The target was a KTSC domain-containing protein from Chitinophaga, represented by this sequence: MPSSVIRTYHYDALHAVLRIVFVSGAVYDYEAVPESLYEEMKKTKSKGIFFNQYIKDRFKFSRRHDPHDHA

The starting binder was an antibody Fv, comprising heavy and light variable domains: VH: EVQLQQSGAELARPGASVKLSCKASGYTFTSYVIQWVKQRPGQGLEWIGAINPSTGKTRYIQNFKGKATLTADKSSSTAYMQLSSLASEDSAVYYCARFNTSSGLYGLDYWGQGTSVTVSS VL: DIVMTQSPASLSMAIGEKVTIRCITSTDVYEIINWYQQKPGEPPKLLISEQGTRAPGVPSRFSSSGYGTDFVFTIENMLSEDVADYYCLQTFEYPLTFGGGTKLEIK

Predicted complex (target, then binder):
Amino acid sequence: MPSSVIRTYHYDALHAVLRIVFVSGAVYDYEAVPESLYEEMKKTKSKGIFFNQYIKDRFKFSRRHDPHDHA
Amino acid sequence: EVQLQQSGAELARPGASVKLSCKASGYTFTSYVIQWVKQRPGQGLEWIGAINPSTGKTRYIQNFKGKATLTADKSSSTAYMQLSSLASEDSAVYYCARFNTSSGLYGLDYWGQGTSVTVSS
Amino acid sequence: DIVMTQSPASLSMAIGEKVTIRCITSTDVYEIINWYQQKPGEPPKLLISEQGTRAPGVPSRFSSSGYGTDFVFTIENMLSEDVADYYCLQTFEYPLTFGGGTKLEIK
Repeated sequence: MPSSVIRTYHYDALHAVLRIVFVSGAVYDYEAVPESLYEEMKKTKSKGIFFNQYIKDRFKFSRRHDPHDHA
Repeated sequence: EVQLQQSGAELARPGASVKLSCKASGYTFTSYVIQWVKQRPGQGLEWIGAINPSTGKTRYIQNFKGKATLTADKSSSTAYMQLSSLASEDSAVYYCARFNTSSGLYGLDYWGQGTSVTVSS
Repeated sequence: DIVMTQSPASLSMAIGEKVTIRCITSTDVYEIINWYQQKPGEPPKLLISEQGTRAPGVPSRFSSSGYGTDFVFTIENMLSEDVADYYCLQTFEYPLTFGGGTKLEIK
């Protein structure tokens, strides 16, 4: 659970991709995320809880950066 | 063979508008976001904005909001950029390029040949 | 907007020498950065995608390293065909932003 704490997030409306940067430094891209779902995420107080409920395990993803690959 | 064929050179007067085209072939046009890039003579590359041809959604860098308008015609597999209120600083070569996300090679993998726009009084 | 500071602006190298070009970003882009080559009269060509991944057909003498905000592009054993302008591009977030470019010439 500590590794799922969100540092920041970005939304690419052109590709429908939700990019999440975790406090670990890992970067994940979640595919085919509706813009409406991103707008709901922006409104919520707890981004981590929202992510676990509505994003995690619901969308295909790719890991775009692993902070340990360069140590 | 993936190809982005851009329209021919434009000569325009200050205050006019021009509409540049970028015709795609050799791939599914609606599956890739089209990017637009400006390059003034002897200068570097400047990102203008992008359009998803499937949805019509656009994104622009702030400097080009109100200057550039991106559209796409799915039936002709052609993306367009209209430049309005032309001024001398708009004289440049304008490129279209597609952003690849398939196969895991993320980036602008195919570019058009560029369209030269010259604004003169 | 993420500012890309690319250096040097120009570079003269002899054949066989090692070329080093740097790109510094104003905020963390992790390793989500591209490198492009542009020869006179031609559009840019993608050389290196994110995470230092070479595009198909790009020789192994081209490489990139770094993460976070500090990136280095390298050409081992400069050839005359490498005379071009080189650009970094961050694709981490919109708007996409290029570095200022590096003009590489033969000494």

Binder residues carry the prefix H: or L: and are numbered sequentially along each chain, while target residues have no prefix. All structures and binding outcomes described here came from computation, and none was measured in an experiment.

The site lay mostly on the target's β-strands, where the nonpolar Val17, Val21 and Val27 were accompanied by Arg7, His10, Asp12, Arg19, Arg64 and His65. It extended to the loop from Ala13 to His15 and to the helical residues Glu35 and His70. Each variant was built on, and compared with, the best design so far, called the template.

## Variant 1: H:Y106L

Leucine replaced H:Tyr106, which rested against Arg64 from CDR-H3. In silico, the substitution lowered affinity for the target, and it was discarded. Leucine still touched Arg64, so the contacts did not explain the decline.

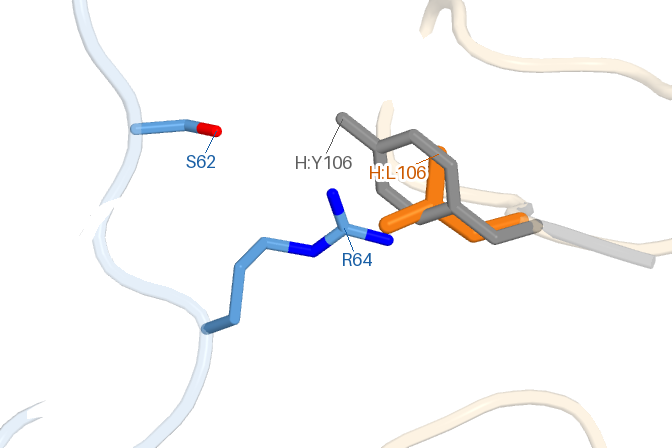
H:Y106L is shown with Ser62 and Arg64, with the old side chain in gray, the new one in orange and target residues in blue. Here and below, any dashes link polar atoms that lie close in one sampled model; a bond that most other predictions lack is treated as absent in the text.

## Variant 2: L:Y30F

This substitution removed the hydroxyl of L:Tyr30, a CDR-L1 residue that hydrogen-bonded to Arg7 and lay against Val21, Val27 and His65. Calculations indicated that it disfavored complex formation, so tyrosine stayed.

Phenylalanine kept the packing but lost the bond to Arg7. Bonds from L:Glu31 to His65 and from the L:Thr91 backbone to Arg19 also disappeared, although L:Asp28 gained a salt bridge with Arg7. The hydroxyl probably helped to position the light chain.

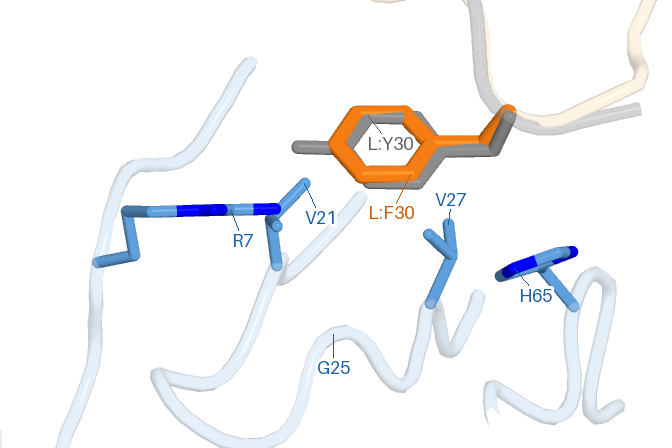
L:Y30F is shown with Arg7, Val21, Gly25, Val27 and His65.

## Variant 3: L:E93D

In CDR-L3, L:Glu93, a hydrogen-bond partner of His10, was shortened to aspartate. Recognition of the target was predicted to improve, and the variant became the template.

Aspartate preserved the bond and also packed against His10, while L:Tyr30 gained a backbone hydrogen bond with His65. With one fewer methylene group, aspartate may have made the same bond at a lower cost in flexibility.

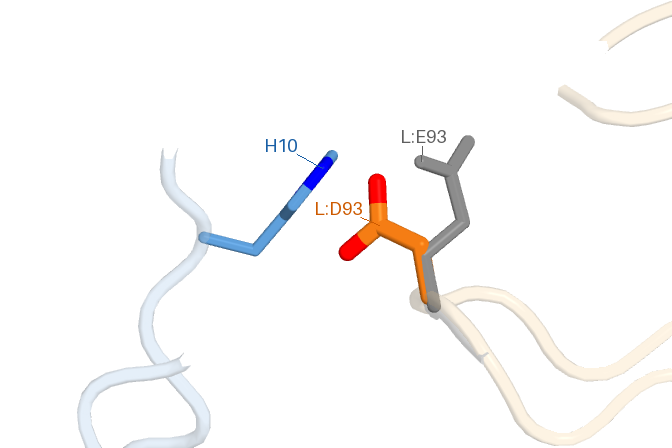
L:E93D is shown with His10.

## Variant 4: L:Y30D

Aspartate replaced L:Tyr30, which bonded to Arg7 and His65 and covered Val21 and Val27. The variant was predicted to lose much of its affinity and was rejected.

No reliable bound arrangement emerged. Although an acid can pair with arginine, aspartate presumably could not replace a broad ring over two valines.

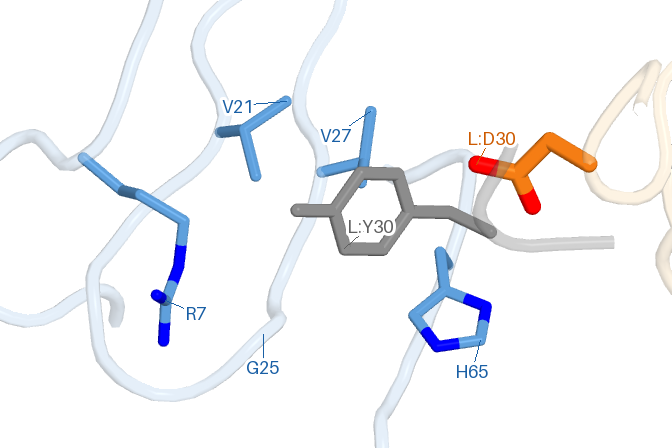
L:Y30D is shown with Arg7, Val21, Gly25, Val27 and His65.

## Variant 5: H:T101K + H:Y106P

Two CDR-H3 residues changed together: H:Thr101, which grazed His15, became lysine, and H:Tyr106, which lay against Arg64, became proline. The variant's computed affinity increased, and both substitutions entered the template.

Lysine formed a salt bridge with Asp12, packed against His15 and Val17, and made a backbone hydrogen bond with Arg64, though its charge approached that of Arg19. Proline scarcely reached Arg64. Elsewhere, H:Phe99 met His15 and L:Glu31 lost its bond to His65. Either the new contacts or a stiffer loop could have helped, but the two substitutions were not tested separately.

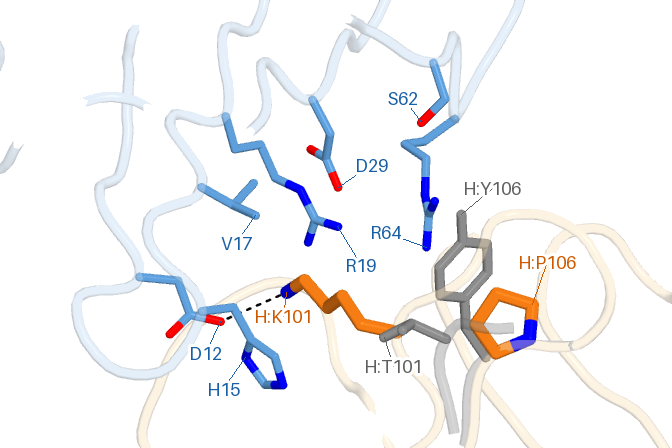
H:T101K + H:Y106P is shown with Asp12, His15, Val17, Arg19 and Arg64.

## Variant 6: H:K101N + H:L105V + L:Q51N

Asparagine replaced both H:Lys101, which contacted Asp12, His15, Val17 and Arg64, and L:Gln51 of CDR-L2, which bonded to the Arg64 backbone. H:Leu105, without a persistent contact, became valine. In silico, the combination raised affinity, and all three were carried forward.

H:Asn101 touched only His15, and H:Val105 still had no stable partner. L:Asn51 kept the backbone bond and added a bond to His65, while L:Ile32 gained contact with Val27. The extra bond or relief of repulsion near Arg19 may have outweighed the lost salt bridge, although no single substitution could be credited.

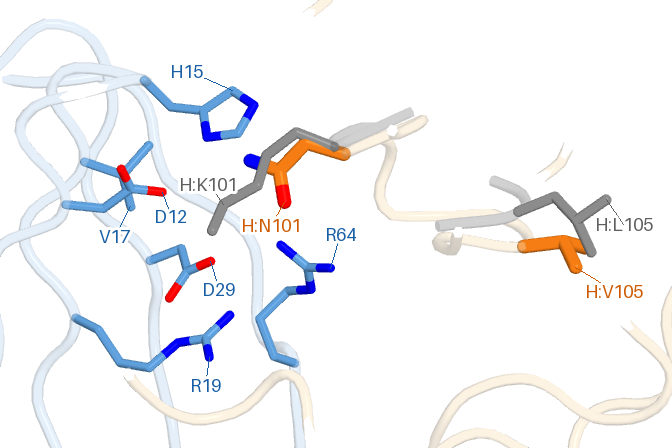
H:K101N + H:L105V is shown with Asp12, His15, Val17, Arg19 and Arg64.

## Variant 7: L:Y30R

Arginine replaced L:Tyr30, which now spanned Val21, Gly25, Val27 and His65 while bonding to Arg7. Calculations indicated that this strongly disfavored complex formation, and the template was retained.

The binder could not be placed with confidence. A flexible cation was probably ill suited to a nonpolar patch bordered by Arg7.

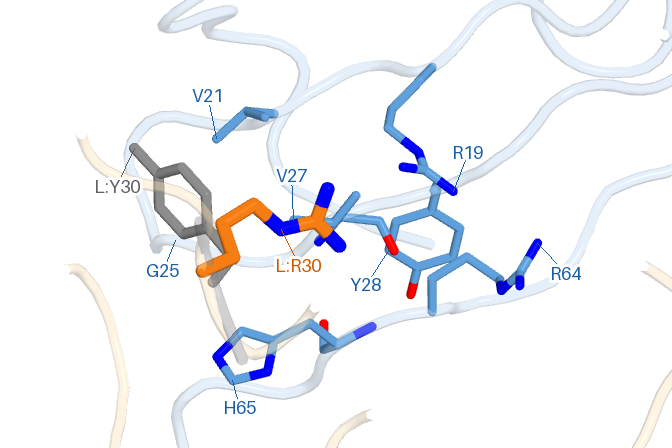
L:Y30R is overlaid on the template's pose, with Arg19, Val21, Gly25, Val27, Arg64 and His65.

## Variant 8: L:I32N

L:Ile32, a CDR-L1 residue in contact with Val27, became asparagine. Recognition was predicted to deteriorate sharply, so isoleucine was kept.

The modelled complex was too uncertain to assign contacts. Burying an amide without hydrogen-bond partners is costly, which may explain why this position mattered despite its modest contact.

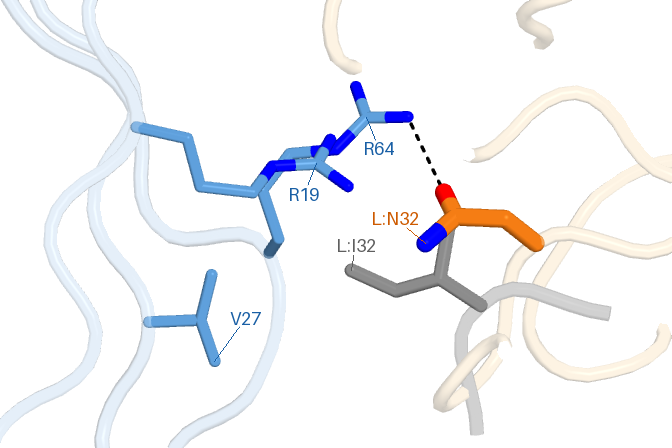
L:I32N is shown with Arg19, Val27 and Arg64.

## Variant 9: H:N52L

In CDR-H2, leucine replaced H:Asn52, which hydrogen-bonded to the Leu14 backbone. The variant was predicted to lose affinity and was set aside.

Leucine packed against Leu14, but its side chain could not form the bond. A wholly nonpolar group apparently suited this position less well.

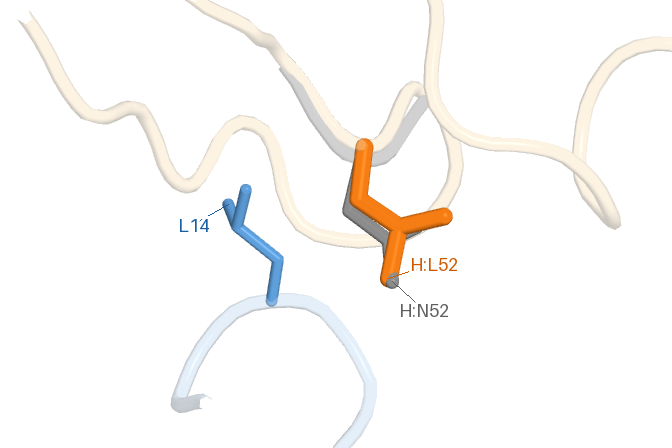
H:N52L is shown with Leu14.

## Variant 10: H:N101T + L:N51K + L:D93P

Threonine replaced H:Asn101 beside His15, lysine replaced L:Asn51 at Arg64 and His65, and proline replaced L:Asp93 at His10. The variant's computed affinity decreased greatly, and none of the three was adopted.

Threonine still touched His15. Lysine held Arg64 but lost the His65 bond, and proline made no lasting contact. L:Tyr30 lost its bonds to Arg7 and His65, and L:Ile32 left Val27. L:Glu31 regained its His65 bond but approached the like-charged Asp69. The disturbance thus seemed to spread across the light chain, with no single cause isolated.

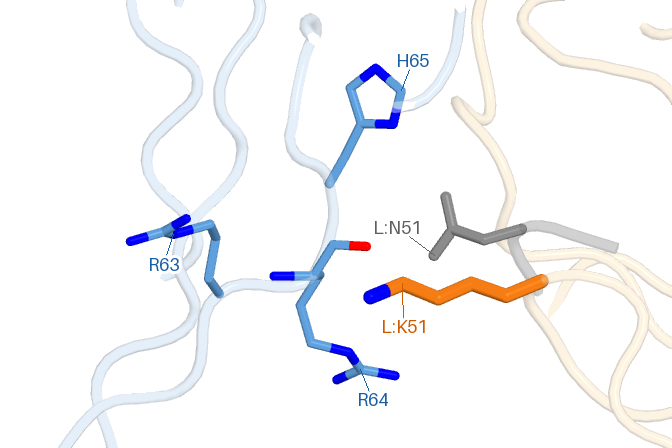
L:N51K is shown with Arg63, Arg64 and His65.

## Variant 11: H:N101H

H:Asn101, which leaned on His15, became histidine. In silico, affinity was essentially unaltered, and the template stood.

Histidine kept that contact, reached Val17 and made a backbone hydrogen bond with Arg64. These additions may only have repaid the cost of removing water from the groups involved.

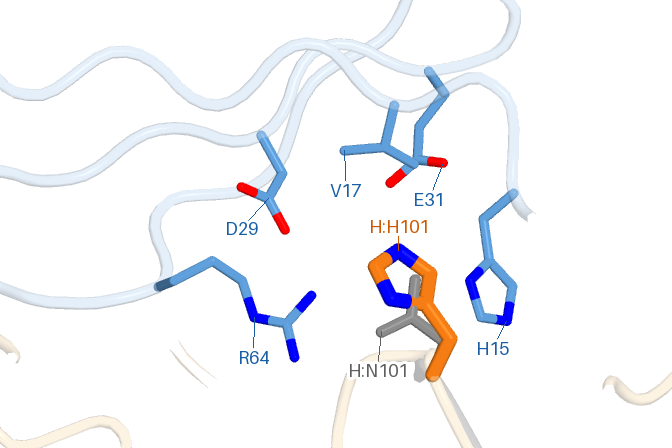
H:N101H is shown with His15, Val17, Asp29, Glu31 and Arg64.

## Variant 12: H:N101T + L:N51Q + L:D93E

Three residues reverted to their starting identities: H:Asn101 at His15, L:Asn51 at Arg64 and His65, and L:Asp93 at His10. Calculations indicated that this strongly disfavored complex formation, and the variant was discarded.

Threonine kept His15 and added a backbone bond with Arg64. However, glutamine lost the His65 bond, glutamate bonded to His10 without packing against it, and L:Ile32 lost Val27. Together with variant 3, this suggested that the shorter light-chain side chains fitted better, although a contribution from threonine could not be excluded.

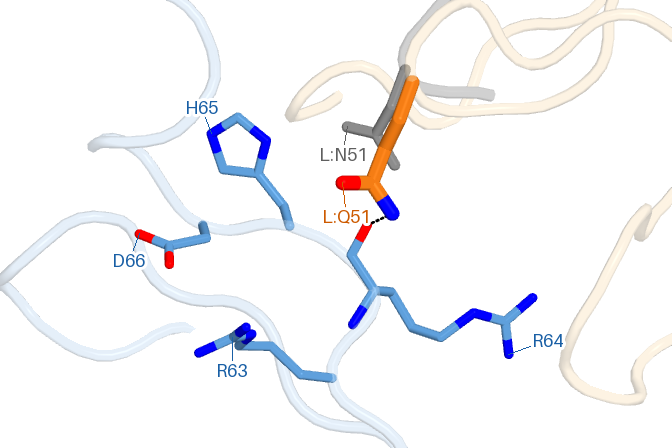
L:N51Q is shown with Arg63, Arg64, His65 and Asp66.

## Variant 13: L:Y30D + L:E31Q

Aspartate replaced L:Tyr30 over the valine patch, and glutamine replaced L:Glu31, which touched His65 and bonded to His70. Recognition was predicted to deteriorate severely, and neither substitution was kept.

No dependable pose was found. Removing the neighboring charge evidently did not rescue L:Y30D, which had produced a large predicted loss by itself in variant 4.

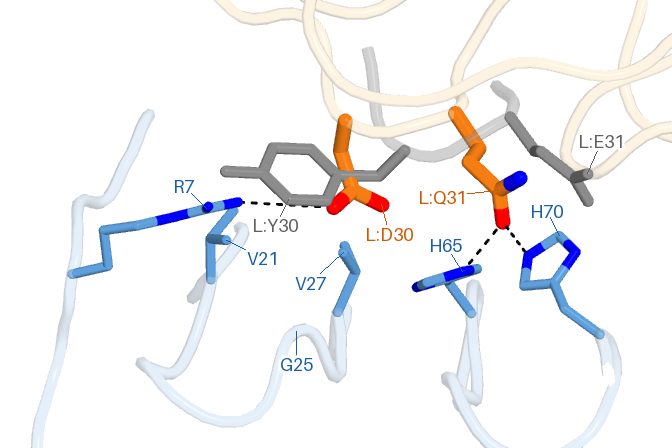
L:Y30D + L:E31Q is shown with Arg7, Val21, Gly25, Val27, His65 and His70.

## Variant 14: H:A50L + H:P106Q + L:F92E

H:Ala50 and H:Pro106, which brushed Leu14 and Arg64 respectively, became leucine and glutamine. Glutamate replaced L:Phe92, which lay against His10, Arg19 and Val21 and bonded to Arg19 through its backbone. The variant was predicted to lose much of its affinity and was rejected.

Its position on the target was uncertain. Loss of the aromatic ring was a plausible cause, but the heavy-chain substitutions could also have contributed.

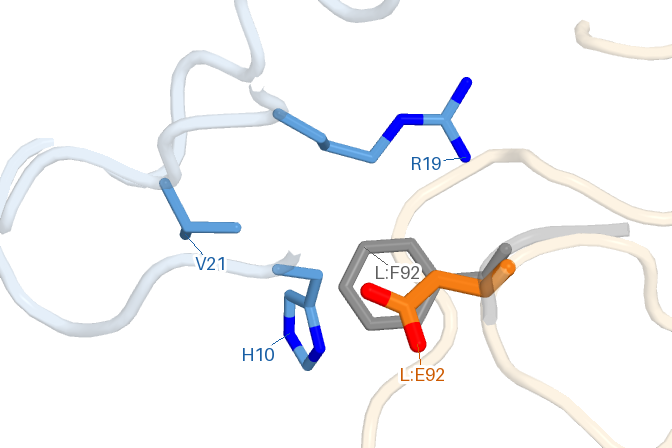
L:F92E is overlaid on the template's pose, with His10, Arg19 and Val21.

## Variant 15: H:N52M + L:Y30T

Methionine replaced H:Asn52 at the Leu14 backbone, and threonine replaced L:Tyr30, which reached across the valines to Arg7 and His65. The variant's computed affinity decreased steeply, leaving the template unchanged.

Methionine exchanged the hydrogen bond for packing against Leu14 and His15, while threonine reached only Val21. L:Tyr67 gained a bond to Arg7, but L:Ile32 left Val27, and the bonds from L:Asn51 to Arg64 and L:Thr91 to Arg19 broke. These losses were consistent with L:Tyr30 anchoring the light chain, although methionine's share was unknown.

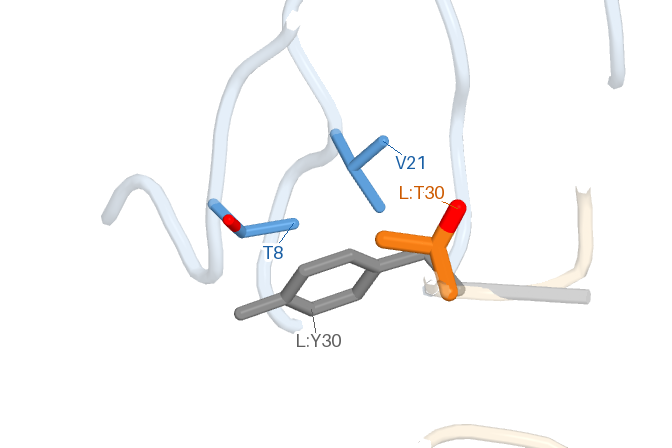
L:Y30T is shown with Thr8 and Val21, with the template overlaid on the variant's pose.

## Variant 16: H:N52K

Lysine replaced H:Asn52, the hydrogen-bond partner of the Leu14 backbone. In silico, affinity remained about the same, and asparagine was retained.

Like leucine in variant 9, lysine packed against Leu14 without the bond, so that bond was not indispensable. The position may instead have preferred a side chain with a polar end.

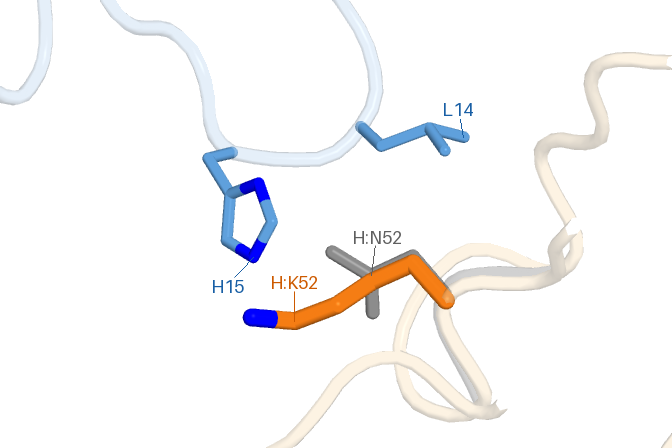
H:N52K is shown with Leu14 and His15.

## Variant 17: H:P106W + L:D93W

Tryptophan replaced both H:Pro106, which skimmed Arg64, and L:Asp93, which bonded to and packed against His10. Calculations indicated that the pair disfavored complex formation, and it was not adopted.

H:Trp106 lay against Ser62 and Arg64, L:Trp93 spread over His10, Tyr11 and Asp12, and H:Asn101 gained a bond to Arg64. However, the His10 bond was lost, as was the bond from L:Asn51 to His65. Broader packing apparently failed to compensate for these polar interactions.

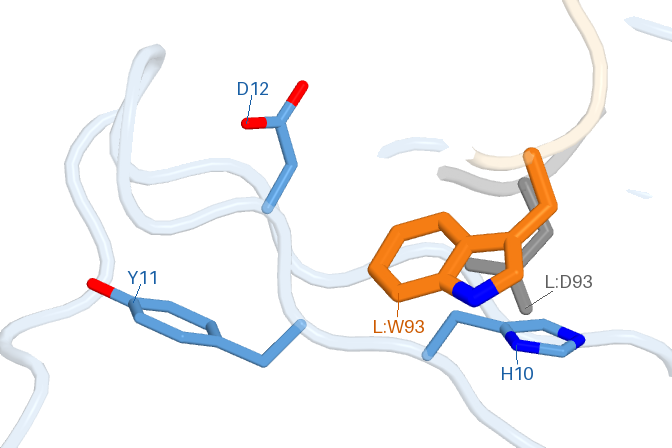
L:D93W is shown with His10, Tyr11 and Asp12.

## The final design

Variant 6 was the best overall, with far better predicted binding than the starting Fv. It carried H:T101N + H:L105V + H:Y106P + L:Q51N + L:E93D.

Its sequence was: VH: EVQLQQSGAELARPGASVKLSCKASGYTFTSYVIQWVKQRPGQGLEWIGAINPSTGKTRYIQNFKGKATLTADKSSSTAYMQLSSLASEDSAVYYCARFNNSSGVPGLDYWGQGTSVTVSS VL: DIVMTQSPASLSMAIGEKVTIRCITSTDVYEIINWYQQKPGEPPKLLISENGTRAPGVPSRFSSSGYGTDFVFTIENMLSEDVADYYCLQTFDYPLTFGGGTKLEIK

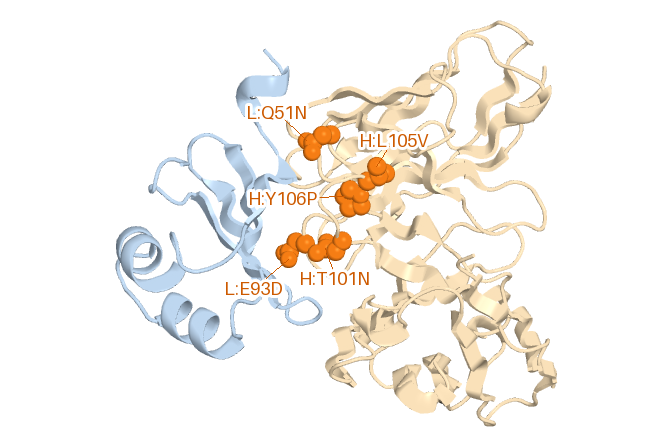
The final complex is shown with the target in pale blue, the binder in pale orange and side chains that differ from the start as orange spheres.

The predictions favored an interface carried mainly by the light chain, with tyrosine at L:30 covering Val21 and Val27 while bonding to Arg7, and hydrophobic isoleucine at L:32. An aromatic ring at L:92 probably also mattered, though it was never changed alone. Around this core, they favored short polar side chains facing histidines: aspartate at L:93 for His10 and, less certainly, asparagine at L:51 for His65 and the Arg64 backbone. Salt bridges from L:Glu50 to Arg64 and H:Lys57 to Glu35 were present but untested.

The heavy chain, lying against Leu14 and His15, appeared more tolerant, accepting asparagine or lysine at H:52 and asparagine or histidine at H:101. Proline at H:106 was favored as part of a pair. The predictions argued against leucine at H:52 or H:106, against small, polar or charged replacements in the light-chain core, and against trading the hydrogen bonds to His10 and His65 for extra bulk.